# A minibinder on the β-sheet of a ChrR-like cupin

The surface covered by the binder is a β-sheet face of a bacterial ChrR-like cupin domain-containing protein, with aliphatic and aromatic side chains at its centre and charged ones around its rim. The 79-residue minibinder lays its first two helices across this face. All structures and effects described here are computational predictions, untested by experiment.

Target sequence: MSWHKISYNGETGQGSYILKMEPGAKSLPHKHISYEEFLMLDGELIDPDNKVFKKGDFITFEPGSSHSSYTKTGCLLLVFQRARNEPLEK

Starting binder: DEYAKILDALREIVEKMDSYETEKMERVFEAIRSVLRSFKEFAEDNNLPDFKEKVEKVEKLLEKQGEKLKKRIEEEKNQ

The predicted pose of the binder on its target:
């Protein structure tokens, strides 16, 4: 799993970045401090409820929500955050 | 090149974004505009004029969608 900074401020966690996930990659469960939005650019992303997000899907996570996700095929997405996420596990 | 792949994906999304509902179209517009600005700065900082030209072409497509979005918002206000 790798990422590319677009306009991301490491001190505040505010901004956007592009995340590339290799096939089989997972994100760790984390809690959103603010709105987090992502736009699927390529591939598929699967959340714990087995919802599948595909190219062109735009998803908004509200402040205080938490999630984890994984990809079987690999994916590419644009992430838009307004504050640093809190990890739910270490 | 990963940047070229990303730009092409953005172009495809921009070409079809007028099929989104108005609120979604607005949020996608702002997100893509931010990325294109960043890519243009990257191209300038690294002396990549060919990539900058490609970014500017997608930027023009986005501007056309922005005009559709503006009209859609105005029409909804008149209801």
């Amino acid at each position: 799993m790798s990422w590319h900074k677009i306009s991301y401020n490491g001190e505040t966690g505010q901004g956007s970045y592009i995340l590339k996930m290799e096939p089989g990659a997972k994100s760790l469960p984390h809690k959103h401090i603010s709105y987090e939005e992502f736009l699927m650019l390529d591939g598929e992303l699967i959340d714990p409820d087995n919802k599948v997000f595909k190219k062109g899907d735009f998803i908004t996570f509200e402040p205080g929500s938490s999630h984890s996700s994984y990809t079987k095929t690999g994916c590419l997405l644009l992430v838009f955050q307004r504050a640093r996420n809190e990890p739910l596990e270490k | 090149d990963e940047y070229a792949k990303i730009l092409d994906a953005l172009r495809e999304i921009v070409e079809k974004m007028d099929s989104y509902e108005t609120e979604k179209m607005e949020r996608v517009f702002e997100a893509i505009r931010s990325v294109l600005r960043s890519f243009k700065e990257f191209a300038e900082d690294n002396n990549l004029p060919d990539f900058k030209e490609k970014v500017e072409k997608v930027e023009k497509l986005l501007e056309k969608q922005g005009e559709k979005l503006k009209k859609r918002i105005e029409e909804e206000k008149n209801q």

Substitutions always refer to the binder. Each variant is built on the incumbent, the best design so far, and is discarded unless it improves on it.

## The central sheet and its borders

The first variant is L10Y/I13W/K24M. In helix 1, Leu10 grazes target Leu41 and Ile13 rests on target Leu39; in helix 2, Lys24 lies against target Phe58. Relative to the starting design, predicted binding deteriorates sharply. No reliable pose emerges, perhaps because two large aromatics cannot fit against the sheet.

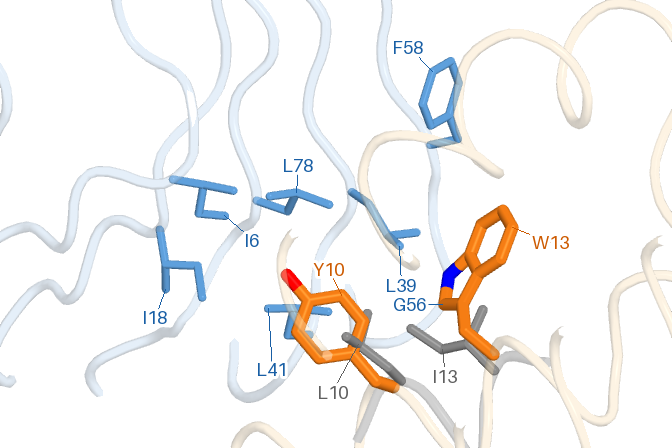
I13W and L10Y near target Leu39, Leu41 and Leu78, with old side chains gray, new ones orange and target residues blue. The close-ups each come from a single predicted structure, whose polar contacts are dashed; the text counts only contacts that most of the models share.

E12Q/I32Y/V35G alters Glu12, salt-bridged to target Lys55, and two helix 2 residues: Ile32 on target Leu39, and Val35 on target Ile6 and Leu78. The computed consequence is weakened binding. The binder's placement becomes uncertain, plausibly because an ion pair and close hydrophobic packing are disturbed together.

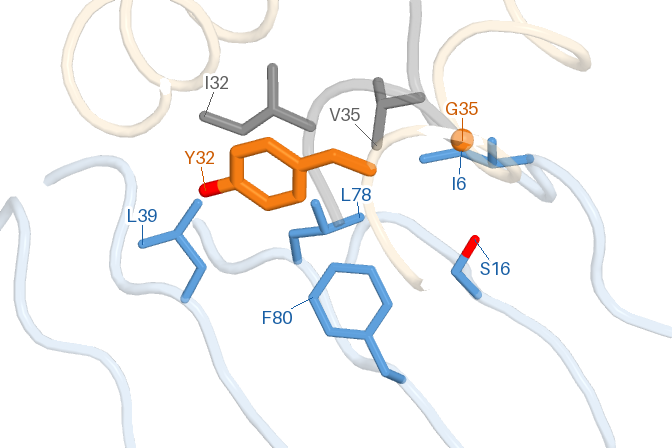
I32Y and V35G beside target Ile6, Leu39 and Leu78.

I6T/K24T replaces binder Ile6, which contacts target Ile18, and Lys24, on target Phe58. Were the binder to take on both, the expected result would be improved binding, so they are carried forward. Thr6 meets target Trp3 and Leu76, while Thr24 keeps the Phe58 contact. A short, uncharged side chain may suit that ring better than lysine.

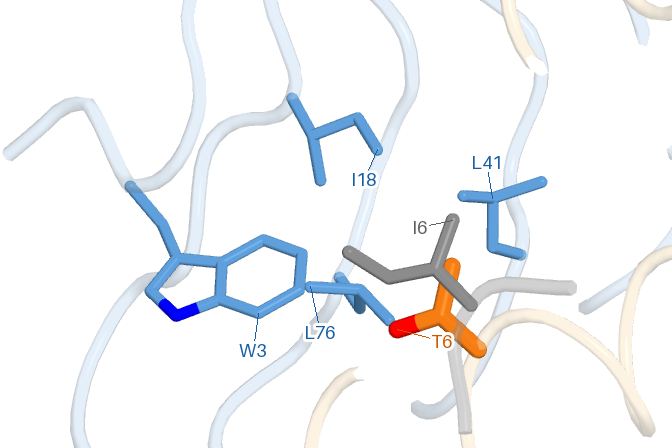
I6T among target Trp3, Ile18, Leu41 and Leu76.

R27Q/S34E/S38Q runs along helix 2. Arg27 pairs with target Glu37 and lies on Phe58, though near the like-charged Arg82; binder Ser34 skims target Ile6, and Ser38 hydrogen-bonds to target His4. Once these substitutions are made, the modelled interaction is severely undermined. No dependable pose remains, and losing arginine's combined charge pairing and packing is one possible cause.

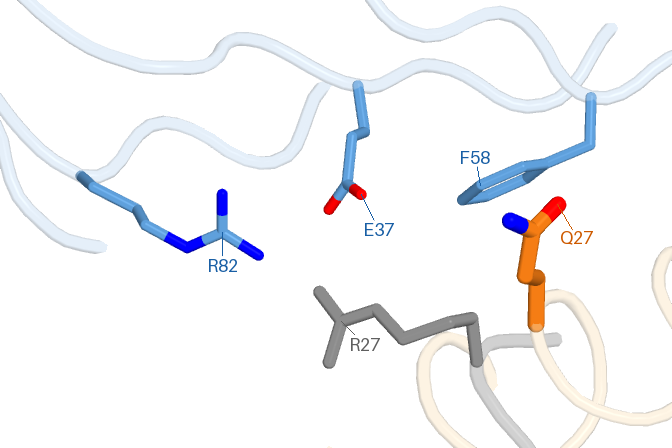
R27Q with target Glu37, Phe58 and Arg82.

## The target's N-terminal edge and neighbouring strands

In E2M/Y3I/F39S, the original Glu2 touches target Trp3 and pairs with Lys20. Binder Tyr3 contacts target Trp3 and hydrogen-bonds to His4, and binder Phe39 covers target His4 and Ile18. Predicted binding persists essentially unchanged, and the incumbent stays. Met2 reaches target Ile18, Lys20 and Leu76, Ile3 still touches His4, and Ser39 only brushes target Ile6. New nonpolar packing may offset the losses.

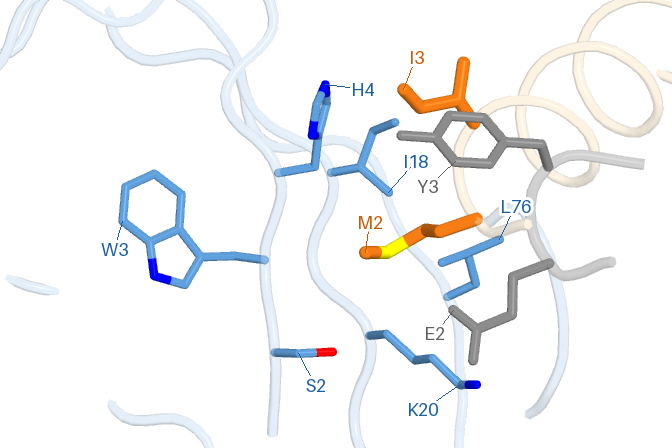
E2M and Y3I near target Trp3, His4, Ile18 and Lys20.

T6I/A31S/F39W changes Thr6, on target Trp3 and Leu76, Ala31, on target Phe80, and again Phe39, on target His4 and Ile18. The predicted consequence is preserved binding. The restored isoleucine returns to Ile18, while Ser31 and Trp39 make only glancing contacts, suggesting that phenylalanine at position 39 is dispensable.

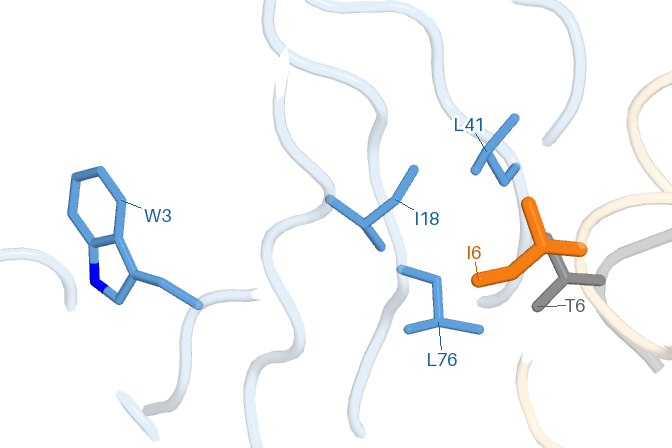
T6I among target Trp3, Ile18, Leu41 and Leu76.

K5H/A9Q/V35Y replaces binder Lys5, which lacks a steady partner, Ala9, which skims target Leu41 and Lys55, and Val35, on target Ile6 and Leu78. Adopting it would bring a loss of predicted binding. Gln9 does hydrogen-bond to Lys55, and Tyr35 spreads over target Ser16, Leu78 and Phe80. However, Val28 leaves target Leu39, so the bulky ring may unseat helix 2.

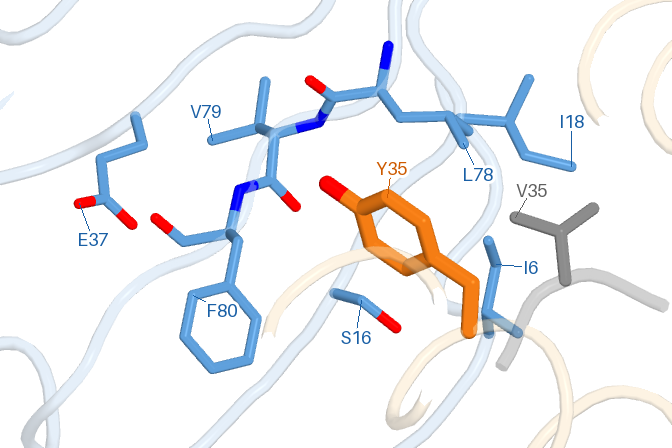
V35Y with target Ile6, Ser16, Leu78 and Phe80.

E2D/Y3M/A9M alters Glu2 and Tyr3, which together hold target Trp3, His4 and Lys20, and Ala9, beside target Leu41. Once it is made, the computed interaction is undermined. Met9 settles on target Leu41 and Asp42, but Asp2 and Met3 disengage. Aspartate is probably too short to reach Lys20.

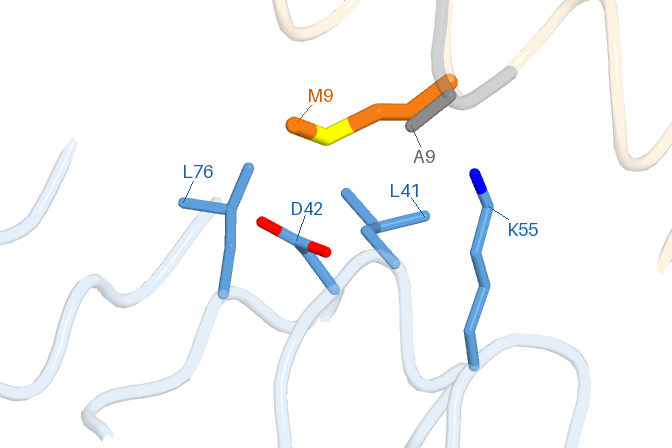
A9M beside target Leu41, Asp42 and Lys55.

E2R/Y3Q/E12D changes the glutamates paired with target Lys20 and Lys55, and the tyrosine on target His4. Relative to the incumbent, predicted binding deteriorates. The pose is unresolved, but arginine could repel Lys20, and the shorter acid could pair less well with Lys55.

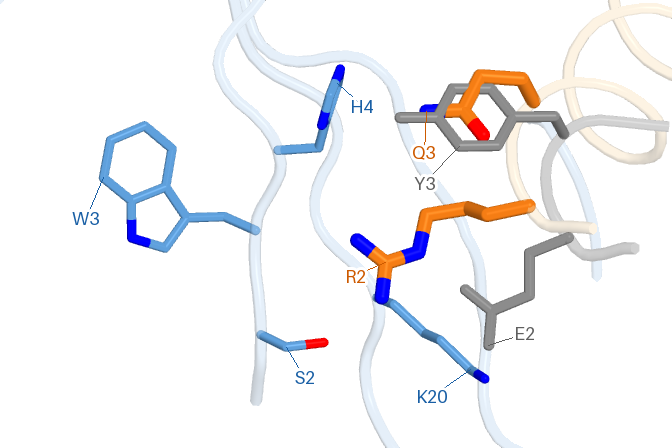
E2R and Y3Q near target Trp3, His4 and Lys20.

E2M/T6I removes the acid facing target Lys20 and the threonine on target Trp3 and Leu76. The modelled consequence is roughly preserved binding, leaving the incumbent in place. Met2 lies along Lys20 and Leu76, and binder Ile6 meets target Ile18. Restoring isoleucine has twice been tolerated, which hints, without isolating it, that K24T mattered in the earlier gain.

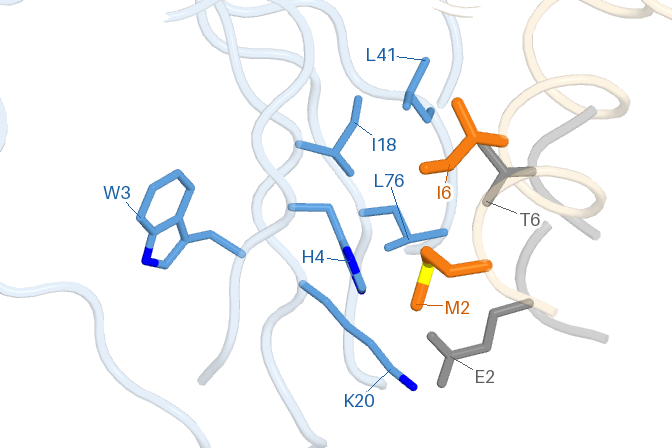
E2M and T6I with target Ile18, Lys20 and Leu76.

## The phenylalanine pair and the leucine patch

In D1Q/A31V/F42I, only Ala31 starts with a steady partner, target Phe80. Were the binder to take on this set, predicted binding would improve, and it becomes the incumbent. Val31 spans target Phe58 and Phe80, Ile42 grazes target Ile6, and Gln1 stays free. Binder Tyr3 shifts its hydrogen bond to the backbone of target Lys5. Valine plausibly fills space between the two rings, although its contribution is not isolated.

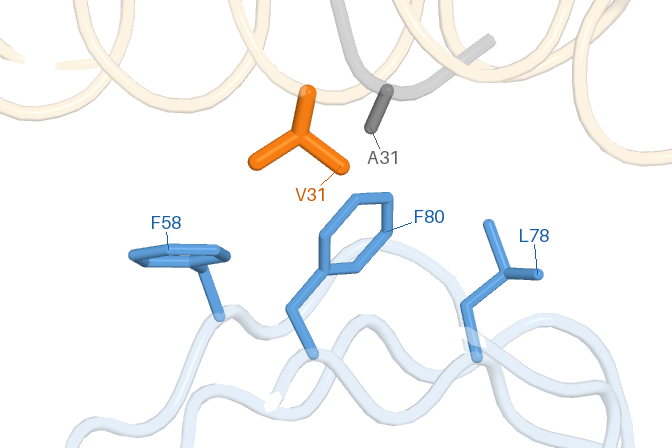
A31V among target Phe58, Leu78 and Phe80.

T6M/V28F/F39Y enlarges Thr6, now on target Ile18 and Leu41, Val28, on target Phe58, and Phe39, now on target Ile6. With these in place, the predicted interaction is badly undermined. The binder cannot be placed reliably, possibly because positions 6 and 28 lack room for the added bulk.

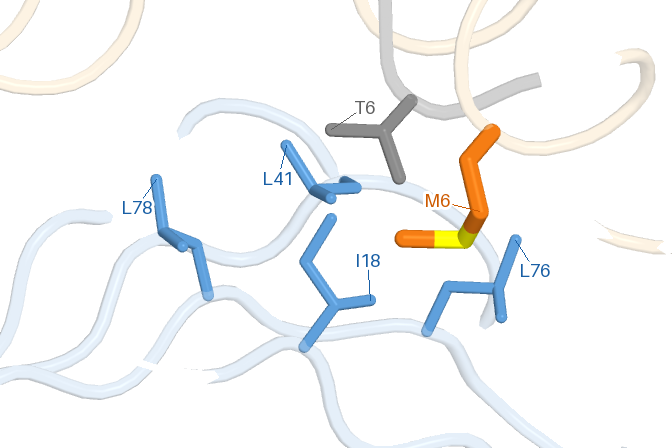
T6M near target Ile18, Leu41, Leu76 and Leu78.

A9L/F29Y/S34D changes Ala9, on target Leu41, the noncontacting Phe29, and Ser34, which now brushes target Phe80. Computed binding improves, and all three are retained. Leu9 stays on Leu41, Tyr29 and Asp34 have no stable partners, and Val31 loses target Phe58. Leucine may bury more nonpolar surface, but the contacts do not clearly explain the gain.

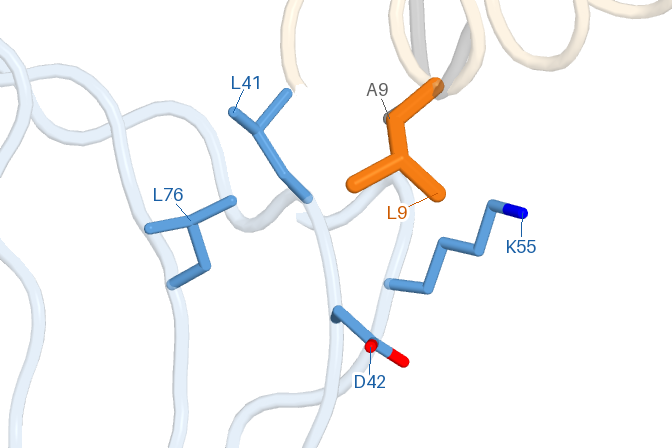
A9L beside target Leu41, Asp42 and Leu76.

Y3V/V35M/I42M replaces Tyr3, on target Ile18 and the Lys5 backbone, Val35, on target Ile6 and Phe80, and Ile42, which skims that same Ile6. The expected consequence is greatly weakened binding. Met35 contacts target Ile6, Ile18 and Leu78, but Val3 and Met42 are disengaged and helix 1 loses other packing. The longer side chain at position 35 may displace that helix just as its tyrosine is lost.

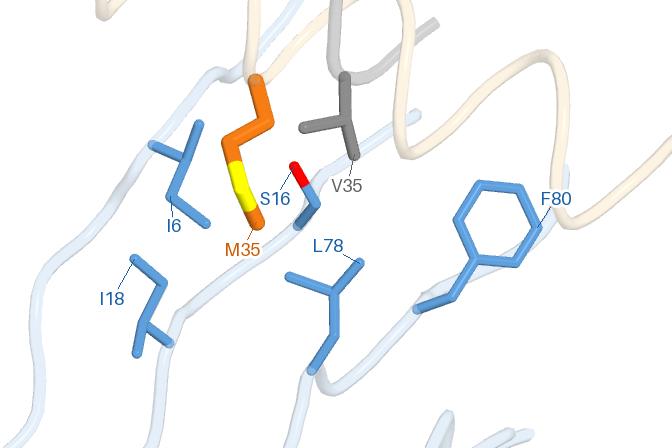
V35M among target Ile6, Ile18, Leu78 and Phe80.

I13R/V28F alters Ile13, seated on target Leu39, Leu41 and Gly56, and Val28, on target Phe58. Taking on this pair would reduce predicted binding. Phe28 adds a contact with Leu39, but Arg13 loses Leu41, and packing against target Lys55 and Glu37 recedes. A charge on the leucine patch and crowding by the ring are both plausible causes.

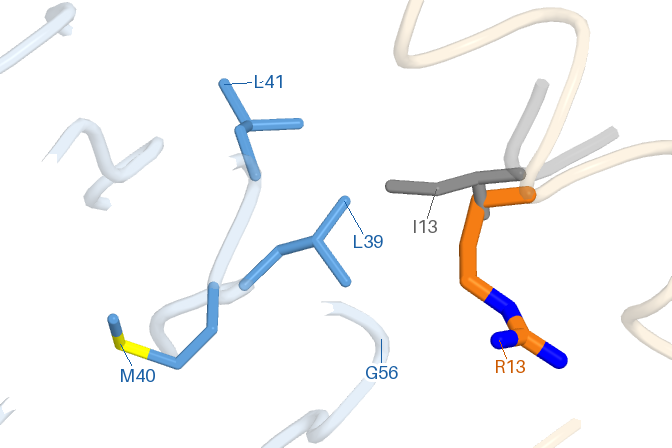
I13R with target Leu39, Leu41 and Gly56.

## The target's N-terminal loop and the polar rim

L36A/S38G/E56K involves Ser38, now against target Ile6, and two binder residues without steady contacts, Leu36 and helix 3's Glu56. Once it is made, the modelled interaction is strengthened, and this variant becomes the incumbent. Gly38 scarcely meets Ile6 and the other two remain free, but binder Asp34 now hydrogen-bonds to target Ser7 and Ser16 and rests on Phe80. Smaller side chains may let helix 2 settle toward these serines.

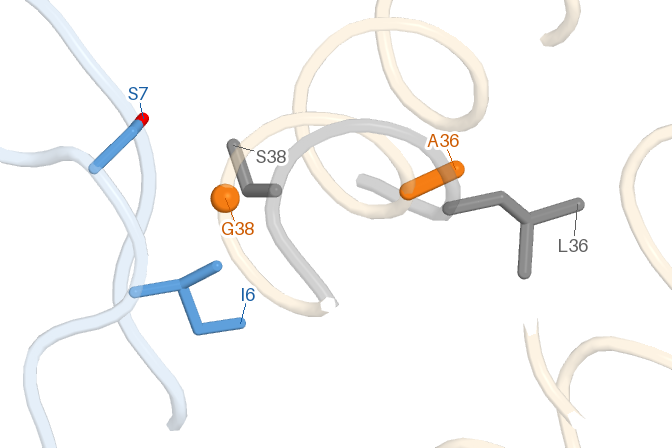
S38G and L36A with target Ile6 and Ser7.

Y3N/L10I/V35A replaces Tyr3, on target His4, Ile18 and the Lys5 backbone, Leu10, on target Leu41 and Leu78, and Val35, on target Ile6 and Leu78. Predicted binding persists about unchanged, so the set is not kept. Asn3 hydrogen-bonds to His4, Ile10 retains Leu41, and Ala35 retains Leu78. Added packing by binder Val28 and Val31 may compensate for lost salt bridges to target Lys20 and Asp42.

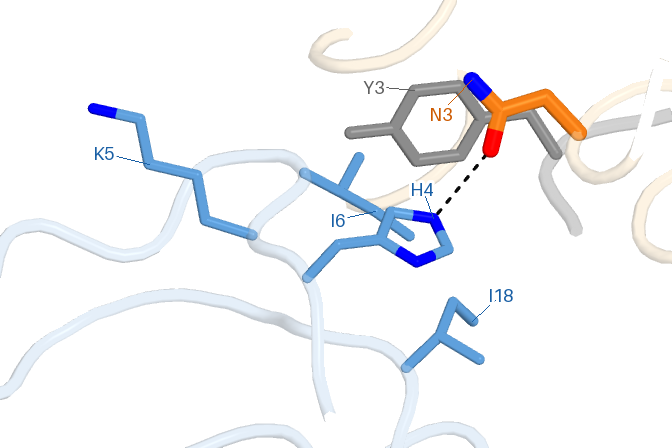
Y3N near target His4, Lys5 and Ile18.

E30W/D34L/I42M changes the noncontacting Glu30, Asp34, on target Ser7, Ser16 and Phe80, and Ile42, which brushes target Lys5 and Ile6. The computed consequence is much weaker binding. None of the new residues engages the target steadily. Leucine cannot accept hydrogen bonds from the serines, a likely cost, though Met42 also appears in an earlier large loss.

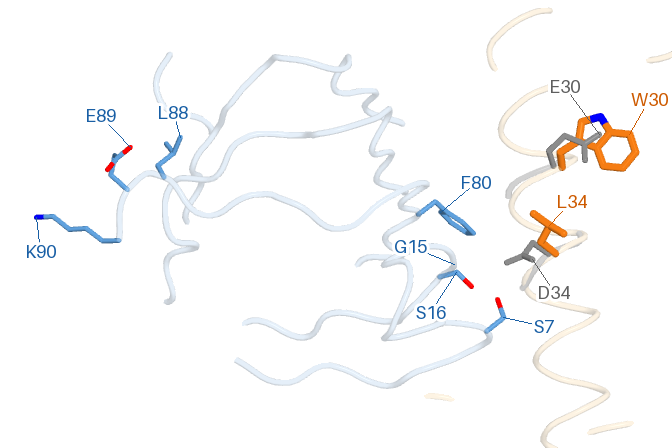
D34L and E30W with target Ser7, Ser16 and Phe80.

E2G/L10H/R27I replaces the binder's salt-bridge partners for target Lys20 and Glu37, along with Leu10, on target Leu41 and Leu78. Were it adopted, the predicted result would be a large loss of binding. No credible pose is found, perhaps because two ion pairs vanish as a polar ring enters the hydrophobic centre.

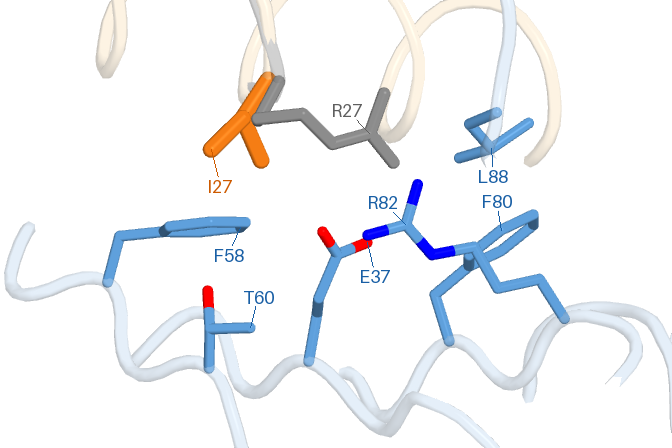
R27I, superimposed on the incumbent's pose, with target Glu37, Phe58 and Arg82.

## The interface as a whole

The best design carries D1Q/I6T/A9L/K24T/F29Y/A31V/S34D/L36A/S38G/F42I/E56K. It is predicted to bind far better than the starting design, through a confidently modelled interface.

Final binder: QEYAKTLDLLREIVEKMDSYETETMERVYEVIRDVARGFKEIAEDNNLPDFKEKVKKVEKLLEKQGEKLKKRIEEEKNQ

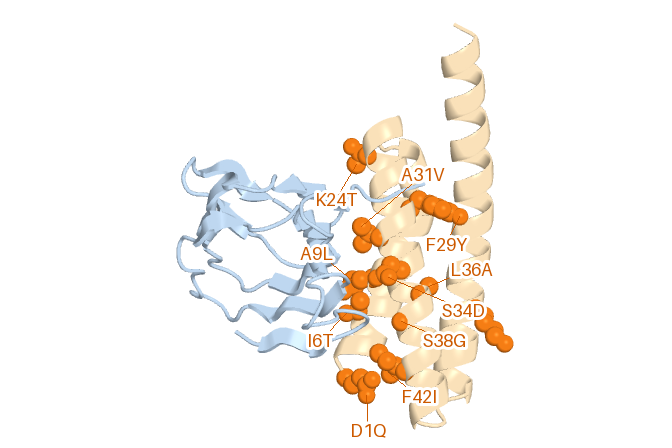
The final complex, with the target pale blue, the binder pale orange and side chains that differ from the start as orange spheres.

Because the substitutions come in groups, preferences at single positions remain inferences. The predictions favor moderately sized aliphatic residues over the centre of the sheet. Binder Leu9, Leu10, Ile13, Ile32 and Val35 cover target Leu39, Leu41 and Leu78, while the compact Thr24, Val28 and Val31 cover target Phe58 and Phe80. Binder position 6 accepts threonine or isoleucine.

At the rim, they favor complementary polar groups: Arg27 for target Glu37, Glu12 for target Lys55, and Asp34 for target Ser7 and Ser16, accompanied by small residues at binder positions 36 and 38. Binder Tyr3 and Tyr20 hydrogen-bond to the target backbone, although Tyr3 is sometimes replaceable. Position 2 accepts glutamate or methionine, both long enough to reach target Lys20.

The predictions disfavor variants with bulky aromatics at positions 10, 13, 28, 32 or 35, methionine at 6, 35 or 42, arginine at 2 or 13, or the loss of Arg27 or Asp34. Overall they favor a close-fitting, low-profile hydrophobic face bordered by well-matched polar side chains.